The target is phosphopantetheine adenylyltransferase from Oenococcus oeni, an enzyme of coenzyme A biosynthesis. The site is a largely helical surface, flanked by loops, where hydrophobic side chains lie among acidic and basic ones.

Target sequence: MVKAVFPGSFDPLTFGHLDVISRSALLFDQVIVAVGINTSKTAMFTTEEKITLISNNTKNLKNVSVLPMPDLTFKFVSSVGADVIVRGIRNVRDYEYERDIAEINHRLGNVDTVLLPSKAVYQDISSSNLKEVAKFGADISHFVPENVIKLIKLKTK

Starting minibinder, 86 residues: DAELDEFKRKVFEYYQGDEEAMGVILNMVSEDEGDHADEFIQVLKDFLEKDISEEMRKILIKAVRILFLKFEMDEERREFERKYLQ

Predicted complex (target, then binder):
């Protein structure tokens, strides 16, 4: 029985995130999508909005749950009884970043991290790039679920 | 700025031997969306110039690299690595 945590900001939720979630649901017995609590001035969505957006896009995955993560990742993993952290990587820069984070989480919490290489179609766009592109009015519907697009439209009226 | 003040305090607490402060520093670095990236980097660099343990030095270098990688600051990262990683 292996329980995995997929932590992230999900600001916004992307098809790349959903790819990691669905693949993790096939690899592990349980997956907790852990939504980091973020008070950044540039956040697109509240934590509650993010949980709703993710839950609606993962309701067909019976072994996936979505929780707020109010604490350090390694402490959250322990608090929910999870065995492993899962993260996606798109390129060498992501690998170096995730390797350093994984080492820290292992050092502080004795928890290992599994890294899933992204499918090629998701490698070119990050959440930060999507925020910037959307600010200039570009169509991001190819990269994010429809409910994300609908909520962006509601928040801009 | 309360978040910058807290970051400075946590780096100082780690310098004084508080291992829990290390976790808070790394969390603040990984969660920053760019609001404080330059300021966090400068605080970390200031402490890298102090007489610190090799363990703390490695952690602070990782924290700076995390910020450079997260915000795609490749030229700055290479210059930093030349200076601090020899």
């Amino acid at each position: 029985m292996v329980k995995a945590v997929f932590p992230g900001s999900f600001d916004p939720l992307t098809f790349g995130h959903l790819d990691v979630i669905s693949r993790s649901a096939l690899l592990f017995d349980q997956v907790i999508v852990a939504v980091g609590i973020n008070t950044s001035k540039t956040a697109m969505f509240t934590t509650e909005e993010k949980i709703t957006l993710i839950s609606n896009n993962t309701k067909n995955l019976k072994n996936v749950s979505v929780l707020p993560m109010p604490d350090l990742t390694f402490k959250f993993v322990s608090s929910v009884g999870a065995d492993v952290i899962v993260r996606g990587i798109r390129n060498v820069r992501d690998y170096e970043y995730e390797r350093d984070i994984a080492e820290i989480n292992h050092r502080l919490g004795n928890v290992d991290t599994v890294l899933l290489p992204s499918k090629a179609v998701y490698q070119d766009i990050s959440s930060s790039n999507l925020k910037e592109v959307a600010k200039f009015g570009a169509d991001i519907s190819h990269f994010v679920p429809e409910n994300v697009i609908k909520l962006i439209k509601l928040k801009t009226k | 700025d309360a978040e910058l003040d807290e970051f400075k305090r946590k780096v100082f607490e780690y310098y004084q031997g508080d291992e829990e402060a290390m976790g808070v520093i790394l969390n603040m670095v990984s969660e920053d969306e760019g609001d404080h990236a330059d300021e966090f980097i400068q605080v970390l660099k200031d402490f890298l110039e102090k007489d610190i343990s090799e363990e703390m030095r490695k952690i602070l270098i990782k924290a700076v690299r995390i910020l450079f990688l997260k915000f795609e600051m490749d030229e700055e990262r290479r210059e930093f690595e030349r200076k601090y990683l020899q």

All structures and outcomes are computed rather than measured, each effect coming from a comparison of predicted interfaces. Every round makes replacements in the current lead, the best binder so far.

## Round 1: S30R and I66L

S30R with I66L against the starting design is a tie in predicted binding. On binder helix 4, leucine covers target Y97, D100 and I101 as isoleucine does, in keeping with their similar size. On helix 2, arginine only grazes the target, like the serine before it. The start remains the current lead.

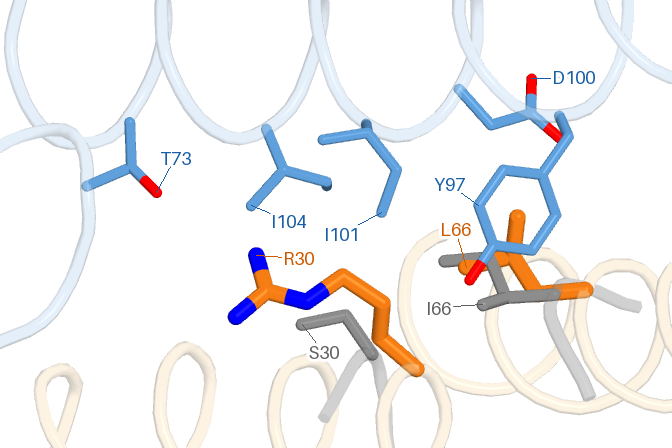
I66L and S30R near target T73, Y97, D100 and I101, with old side chains gray, new ones orange and target residues blue. In every panel, a dashed line is a polar contact in that particular model; some don't hold up in repeat predictions, and the text doesn't count them.

## Round 2: M22E and S30F

Within the binder, M22E and S30F decrease predicted affinity and are dropped. Binder M22 rests against target L108, where a charge would plausibly be unwelcome. The variant cannot be placed reliably, however, so the role of each replacement is uncertain.

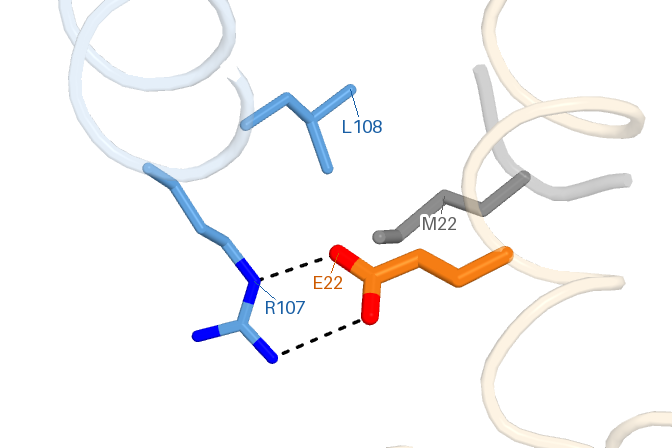
M22E beside target R107 and L108.

## Round 3: M22A and S30M

After M22A and S30M, the binder is predicted to hold the target far more tightly. Alanine still meets target L108, while methionine packs against target I101, which serine scarcely reaches. Binder E33 trades a salt bridge with target K131 for hydrogen bonds to target S40 and T42. Better hydrophobic coverage may contribute, though neither replacement is tested alone. This variant becomes the current lead.

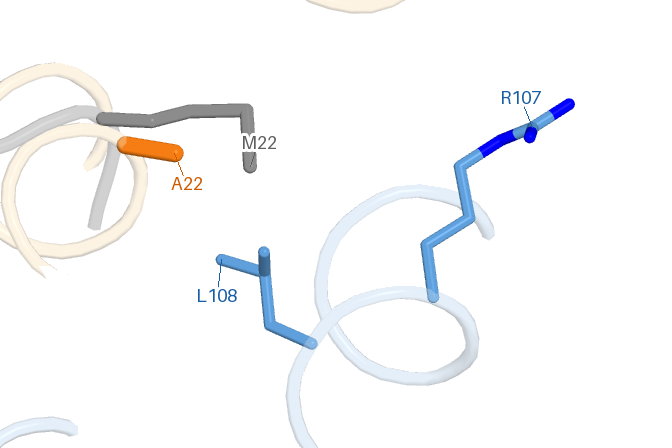
M22A beside target R107 and L108.

## Round 4: K58E, K62L and L69F

K58E, K62L and L69F are expected to weaken the complex greatly. K58E removes a positive charge near target R107 but forms no lasting contact. K62L keeps its packing while giving up salt bridges to target D100 and E103, and L69F sets a bulkier group against target R93, E96 and Y97. The cost cannot be divided among them, and the lead stands.

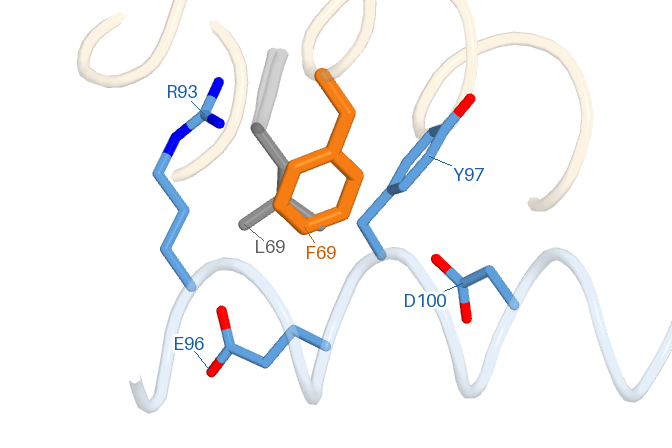
L69F among target R93, E96, Y97 and D100.

## Round 5: E20Q and D74Q

Once E20Q and D74Q are made, the modelled interaction is severely undermined, with no dependable placement of the binder. In the lead, E20 pairs with target K75 and D74 with target R93. Neutral amides cannot form these salt bridges, which suggests that at least one of the charges matters. Both acids stay.

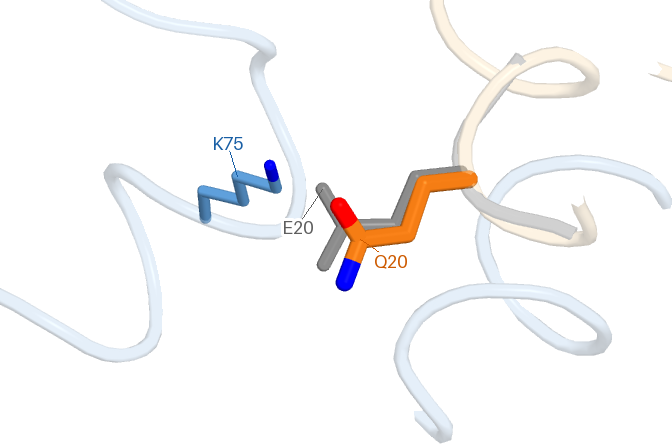
E20Q near target K75, with the variant laid onto the earlier design's pose.

## Round 6: N27Q and L69Y

Judged against the current lead, the variant with N27Q and L69Y has a far looser predicted hold. Glutamine maintains contact with target L72, and tyrosine adds a hydrogen bond to target E96. Yet the binder shifts, parting its E20 from target K75 and its A22 from target L108. The ring may fit poorly where leucine sits. The lead is unchanged.

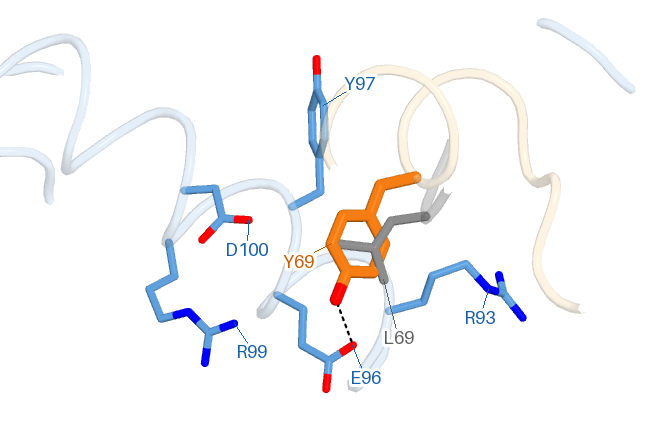
L69Y among target R93, E96, Y97, R99 and D100.

## Round 7: R65D, L69Y and K70E

R65D, L69Y and K70E against the current lead: predicted binding strongly favors the lead, which is kept. Binder R65 bridges target E96 and D100, acids that aspartate would be expected to repel. The variant docks differently, with D65 hydrogen-bonded to target Y97, Y69 to target E98, and position 70 moved from target Y97 to I101. These new contacts apparently fail to compensate.

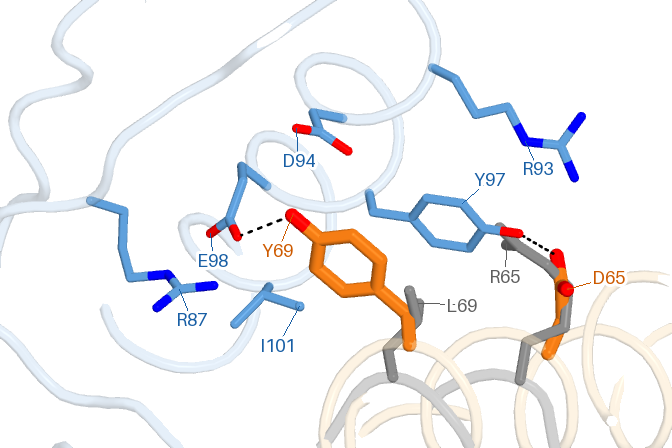
L69Y and R65D near target D94, Y97, E98 and I101, with the old binder laid onto the new pose.

## Round 8: M30Y and K62H

M30Y and K62H leave the binder's predicted affinity about the same. Tyrosine takes over methionine's contact with target I101, so a ring seems tolerable there. Histidine loses lysine's salt bridges but hydrogen-bonds to target D100 and still lies against target E103 and I104. Neither is carried forward.

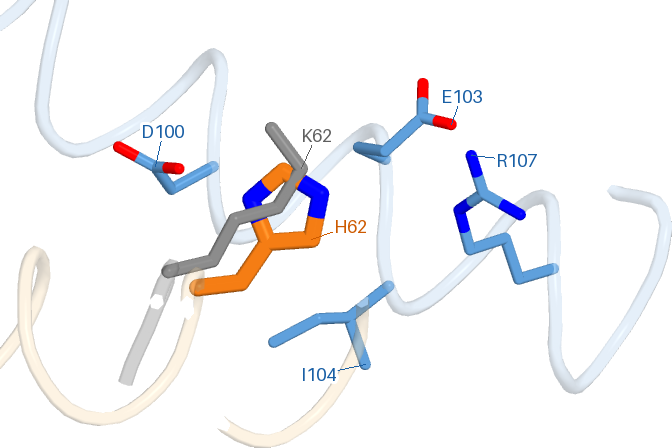
K62H beside target D100, E103, I104 and R107.

## Round 9: E31N and I66Q

After E31N and I66Q, the binder is predicted to hold on far more loosely, and its position is uncertain. The lead, which is retained, hydrogen-bonds to target N38 through E31 and covers target Y97, D100 and I101 with I66. Since leucine is tolerated at binder position 66, glutamine's polarity is a plausible cause.

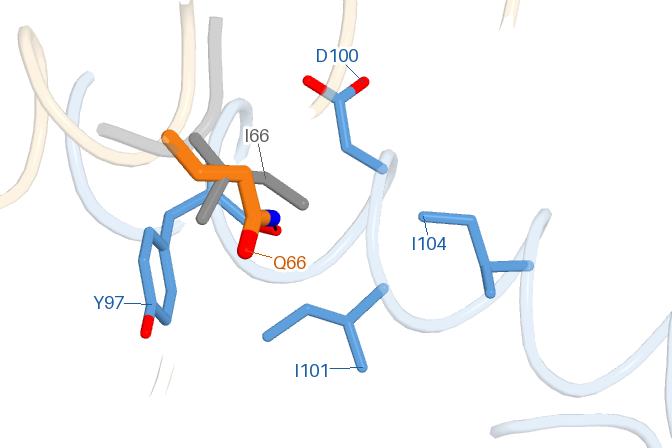
I66Q facing target Y97, D100, I101 and I104.

## Round 10: G23N, E31L and D35S

G23N, E31L and D35S are expected to weaken the complex sharply and are set aside. Binder G23 skims target L72, F74 and L108, perhaps leaving little room for a side chain. Leucine cannot reproduce the hydrogen bond from binder E31 to target N38, while binder D35 has no regular partner in the lead. No reliable pose emerges to test these ideas.

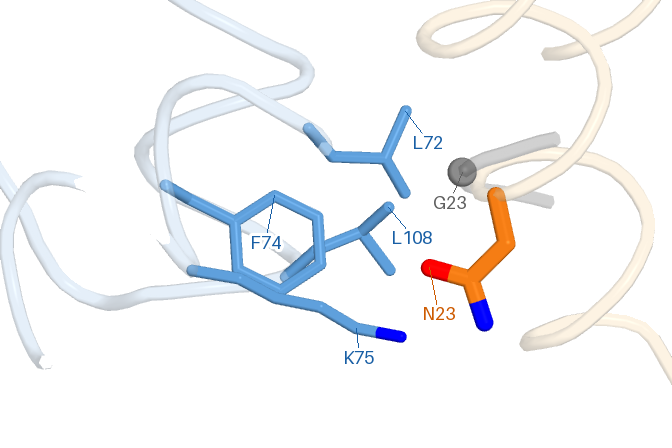
G23N near target L72, F74, K75 and L108.

## Round 11: A22V and E72W

Once A22V and E72W are made, the computed interaction is greatly weakened, so the lead stands. Valine still meets target L108 and tryptophan still meets target R93, leaving the loss unexplained by the contacts. Added bulk at either position is one possibility.

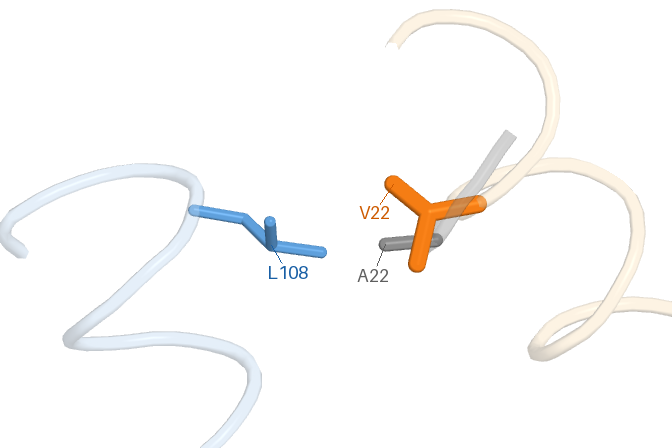
A22V beside target L108.

## Round 12: E20D, E31N and E72G

Judged against the current lead, the variant with E20D, E31N and E72G has a predicted hold neither firmer nor looser. The shorter aspartate loses the salt bridge to target K75, asparagine touches target N38 without the hydrogen bond, and glycine only brushes target R93. These glutamate contacts thus appear dispensable, at least in this combination. The lead is unchanged.

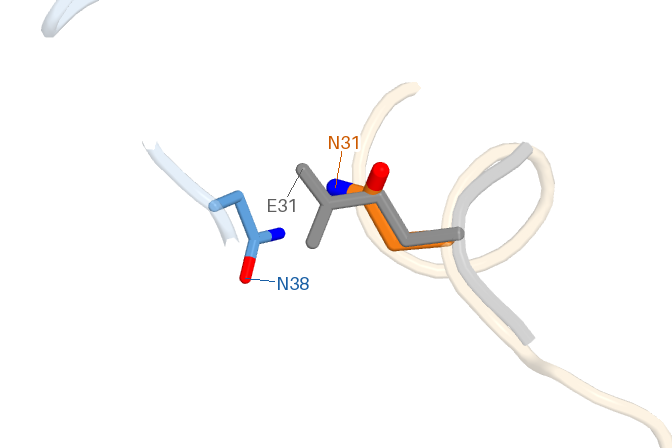
E31N beside target N38.

## Round 13: V24M and H36K

V24M with H36K against the current lead gives a large predicted advantage to the lead, which stays. Binder position 24 only grazes target L72 with either side chain, and loop position 36 has no persistent target contact before or after. The contacts do not account for this result.

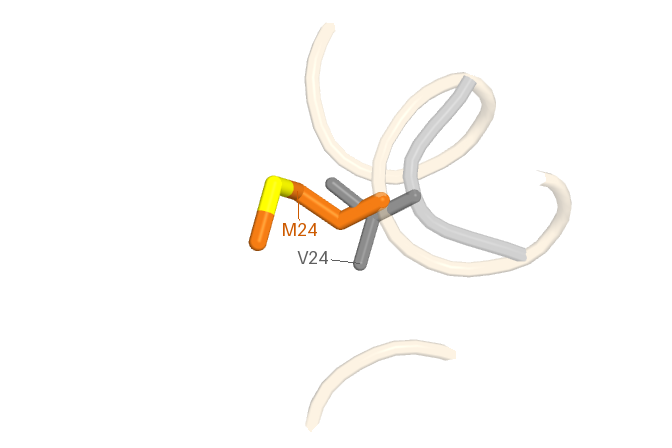
V24M, with no target residue close enough to be drawn.

## Round 14: N27Q and E31N

Within the binder, N27Q and E31N increase predicted affinity, and both enter the current lead. Glutamine remains against target L72, where its extra methylene may fit better. Binder position 31 lets go of target N38, while binder E33 gains packing against target S40. Each replacement has appeared in a much poorer variant, which now casts suspicion on their companions there, L69Y and I66Q.

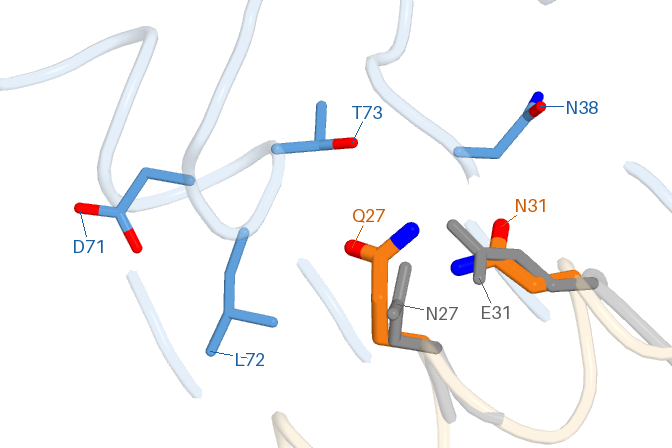
N27Q and E31N near target N38, D71, L72 and T73.

## Round 15: V24F and L26W

After V24F and L26W, the modelled binder holds on much more loosely. Phenylalanine finds no stable partner, and tryptophan inherits leucine's contact with target I104. Binder A22, I59 and L69 lose their packing against target L108, I104 and R93 respectively, as though the added bulk props the surfaces apart. Both replacements are dropped.

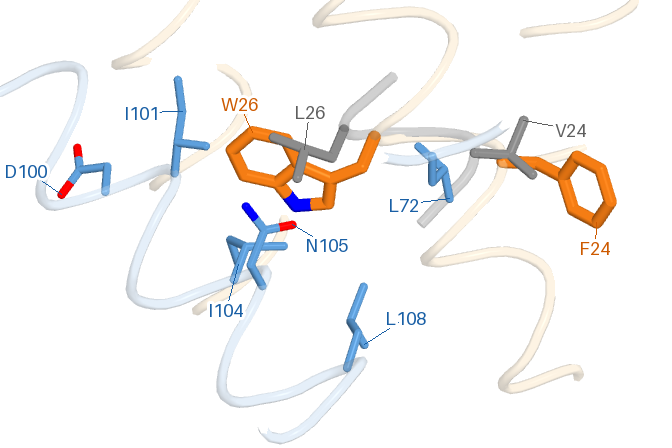
L26W and V24F with target L72, I101, I104 and L108.

## Round 16: E55D, K62L and A63L

E55D, K62L and A63L are expected to strengthen the complex, and the variant becomes the current lead. Aspartate preserves the salt bridge to target R107. Binder L62 lies against target D100, E103 and I104 without lysine's salt bridges, and binder L63 reaches target I104, which alanine does not. Hydrophobic packing may outweigh the lost charge pairs. K62L therefore seems unlikely to explain round 4 by itself.

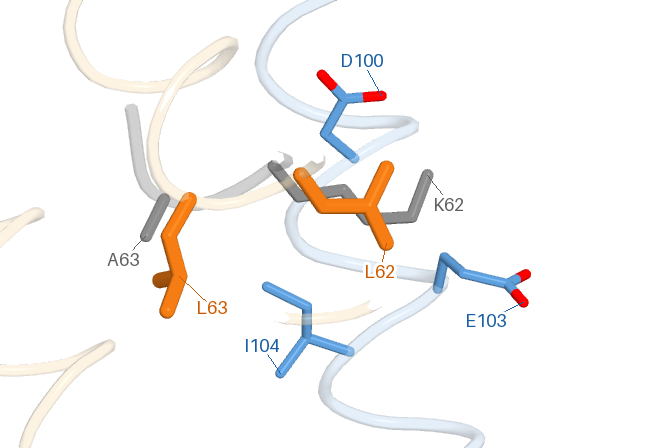
K62L and A63L facing target D100, E103 and I104.

## Round 17: K70L and E72R

Once K70L and E72R are made, the predicted interaction is undermined, and neither is kept. Leucine preserves the contact with target Y97, but arginine puts a positive charge beside target R93, a likely source of repulsion. Salt bridges from binder E3 to target K41 and from binder R65 to target E96 also disappear.

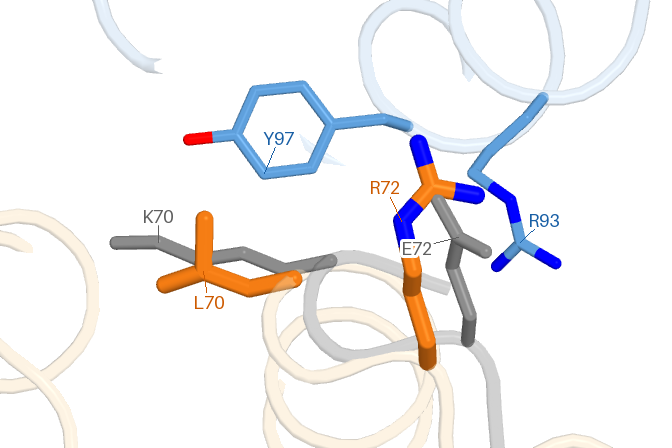
E72R and K70L beside target R93 and Y97.

## Round 18: L26N and L62Y

Judged against the current lead, the variant with L26N and L62Y has a far looser computed hold. The binder shifts: its position 26 leaves target I101 and I104 for target L72, and tyrosine meets target L72, I104 and L108. A polar group on the hydrophobic patch, together with a larger ring nearby, probably disturbs the fit. The lead stands.

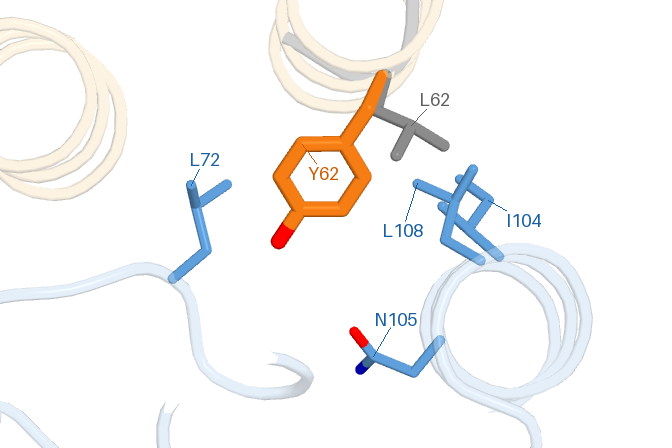
L62Y near target L72, I104, N105 and L108, with the old binder laid onto the new pose.

## The resulting design

The best design is that of round 16, with far better predicted binding than the start. It carries M22A, N27Q, S30M, E31N, E55D, K62L and A63L.

Final sequence: DAELDEFKRKVFEYYQGDEEAAGVILQMVMNDEGDHADEFIQVLKDFLEKDISEDMRKILILLVRILFLKFEMDEERREFERKYLQ

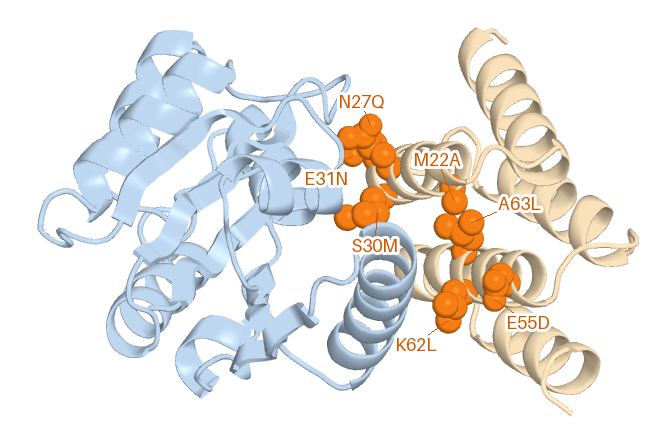
The whole final complex, with the target pale blue, the binder pale orange and side chains that differ from the start as orange spheres.

Because replacements come in groups, preferences at single positions are inferences. The predictions favor a hydrophobic center built from binder helices 2 and 4, with L26, M30, L62, L63, I66 and L69 covering the target surface around Y97, I101 and I104. Beside it, they favor a small A22 against target L108 and Q27 against target L72. There is some latitude, since variants with Y30 and H62, or with L66, fare about as well as their leads.

At the rim, the favored binder offers complementary charges: an acid at 55 for target R107, another at 74 for target R93, and arginine at 65 for target E96 and D100. Not every salt bridge appears necessary, as those from binder positions 20 and 62 can be lost without a net predicted cost.

The predictions disfavor binders with polar side chains at 26 or 66, aromatic rings at 26 or 69, added bulk at 22 to 24, or reversed charges at 65 or 72. Overall, they favor closely fitted aliphatic side chains at the center and charges opposite to the target's around it.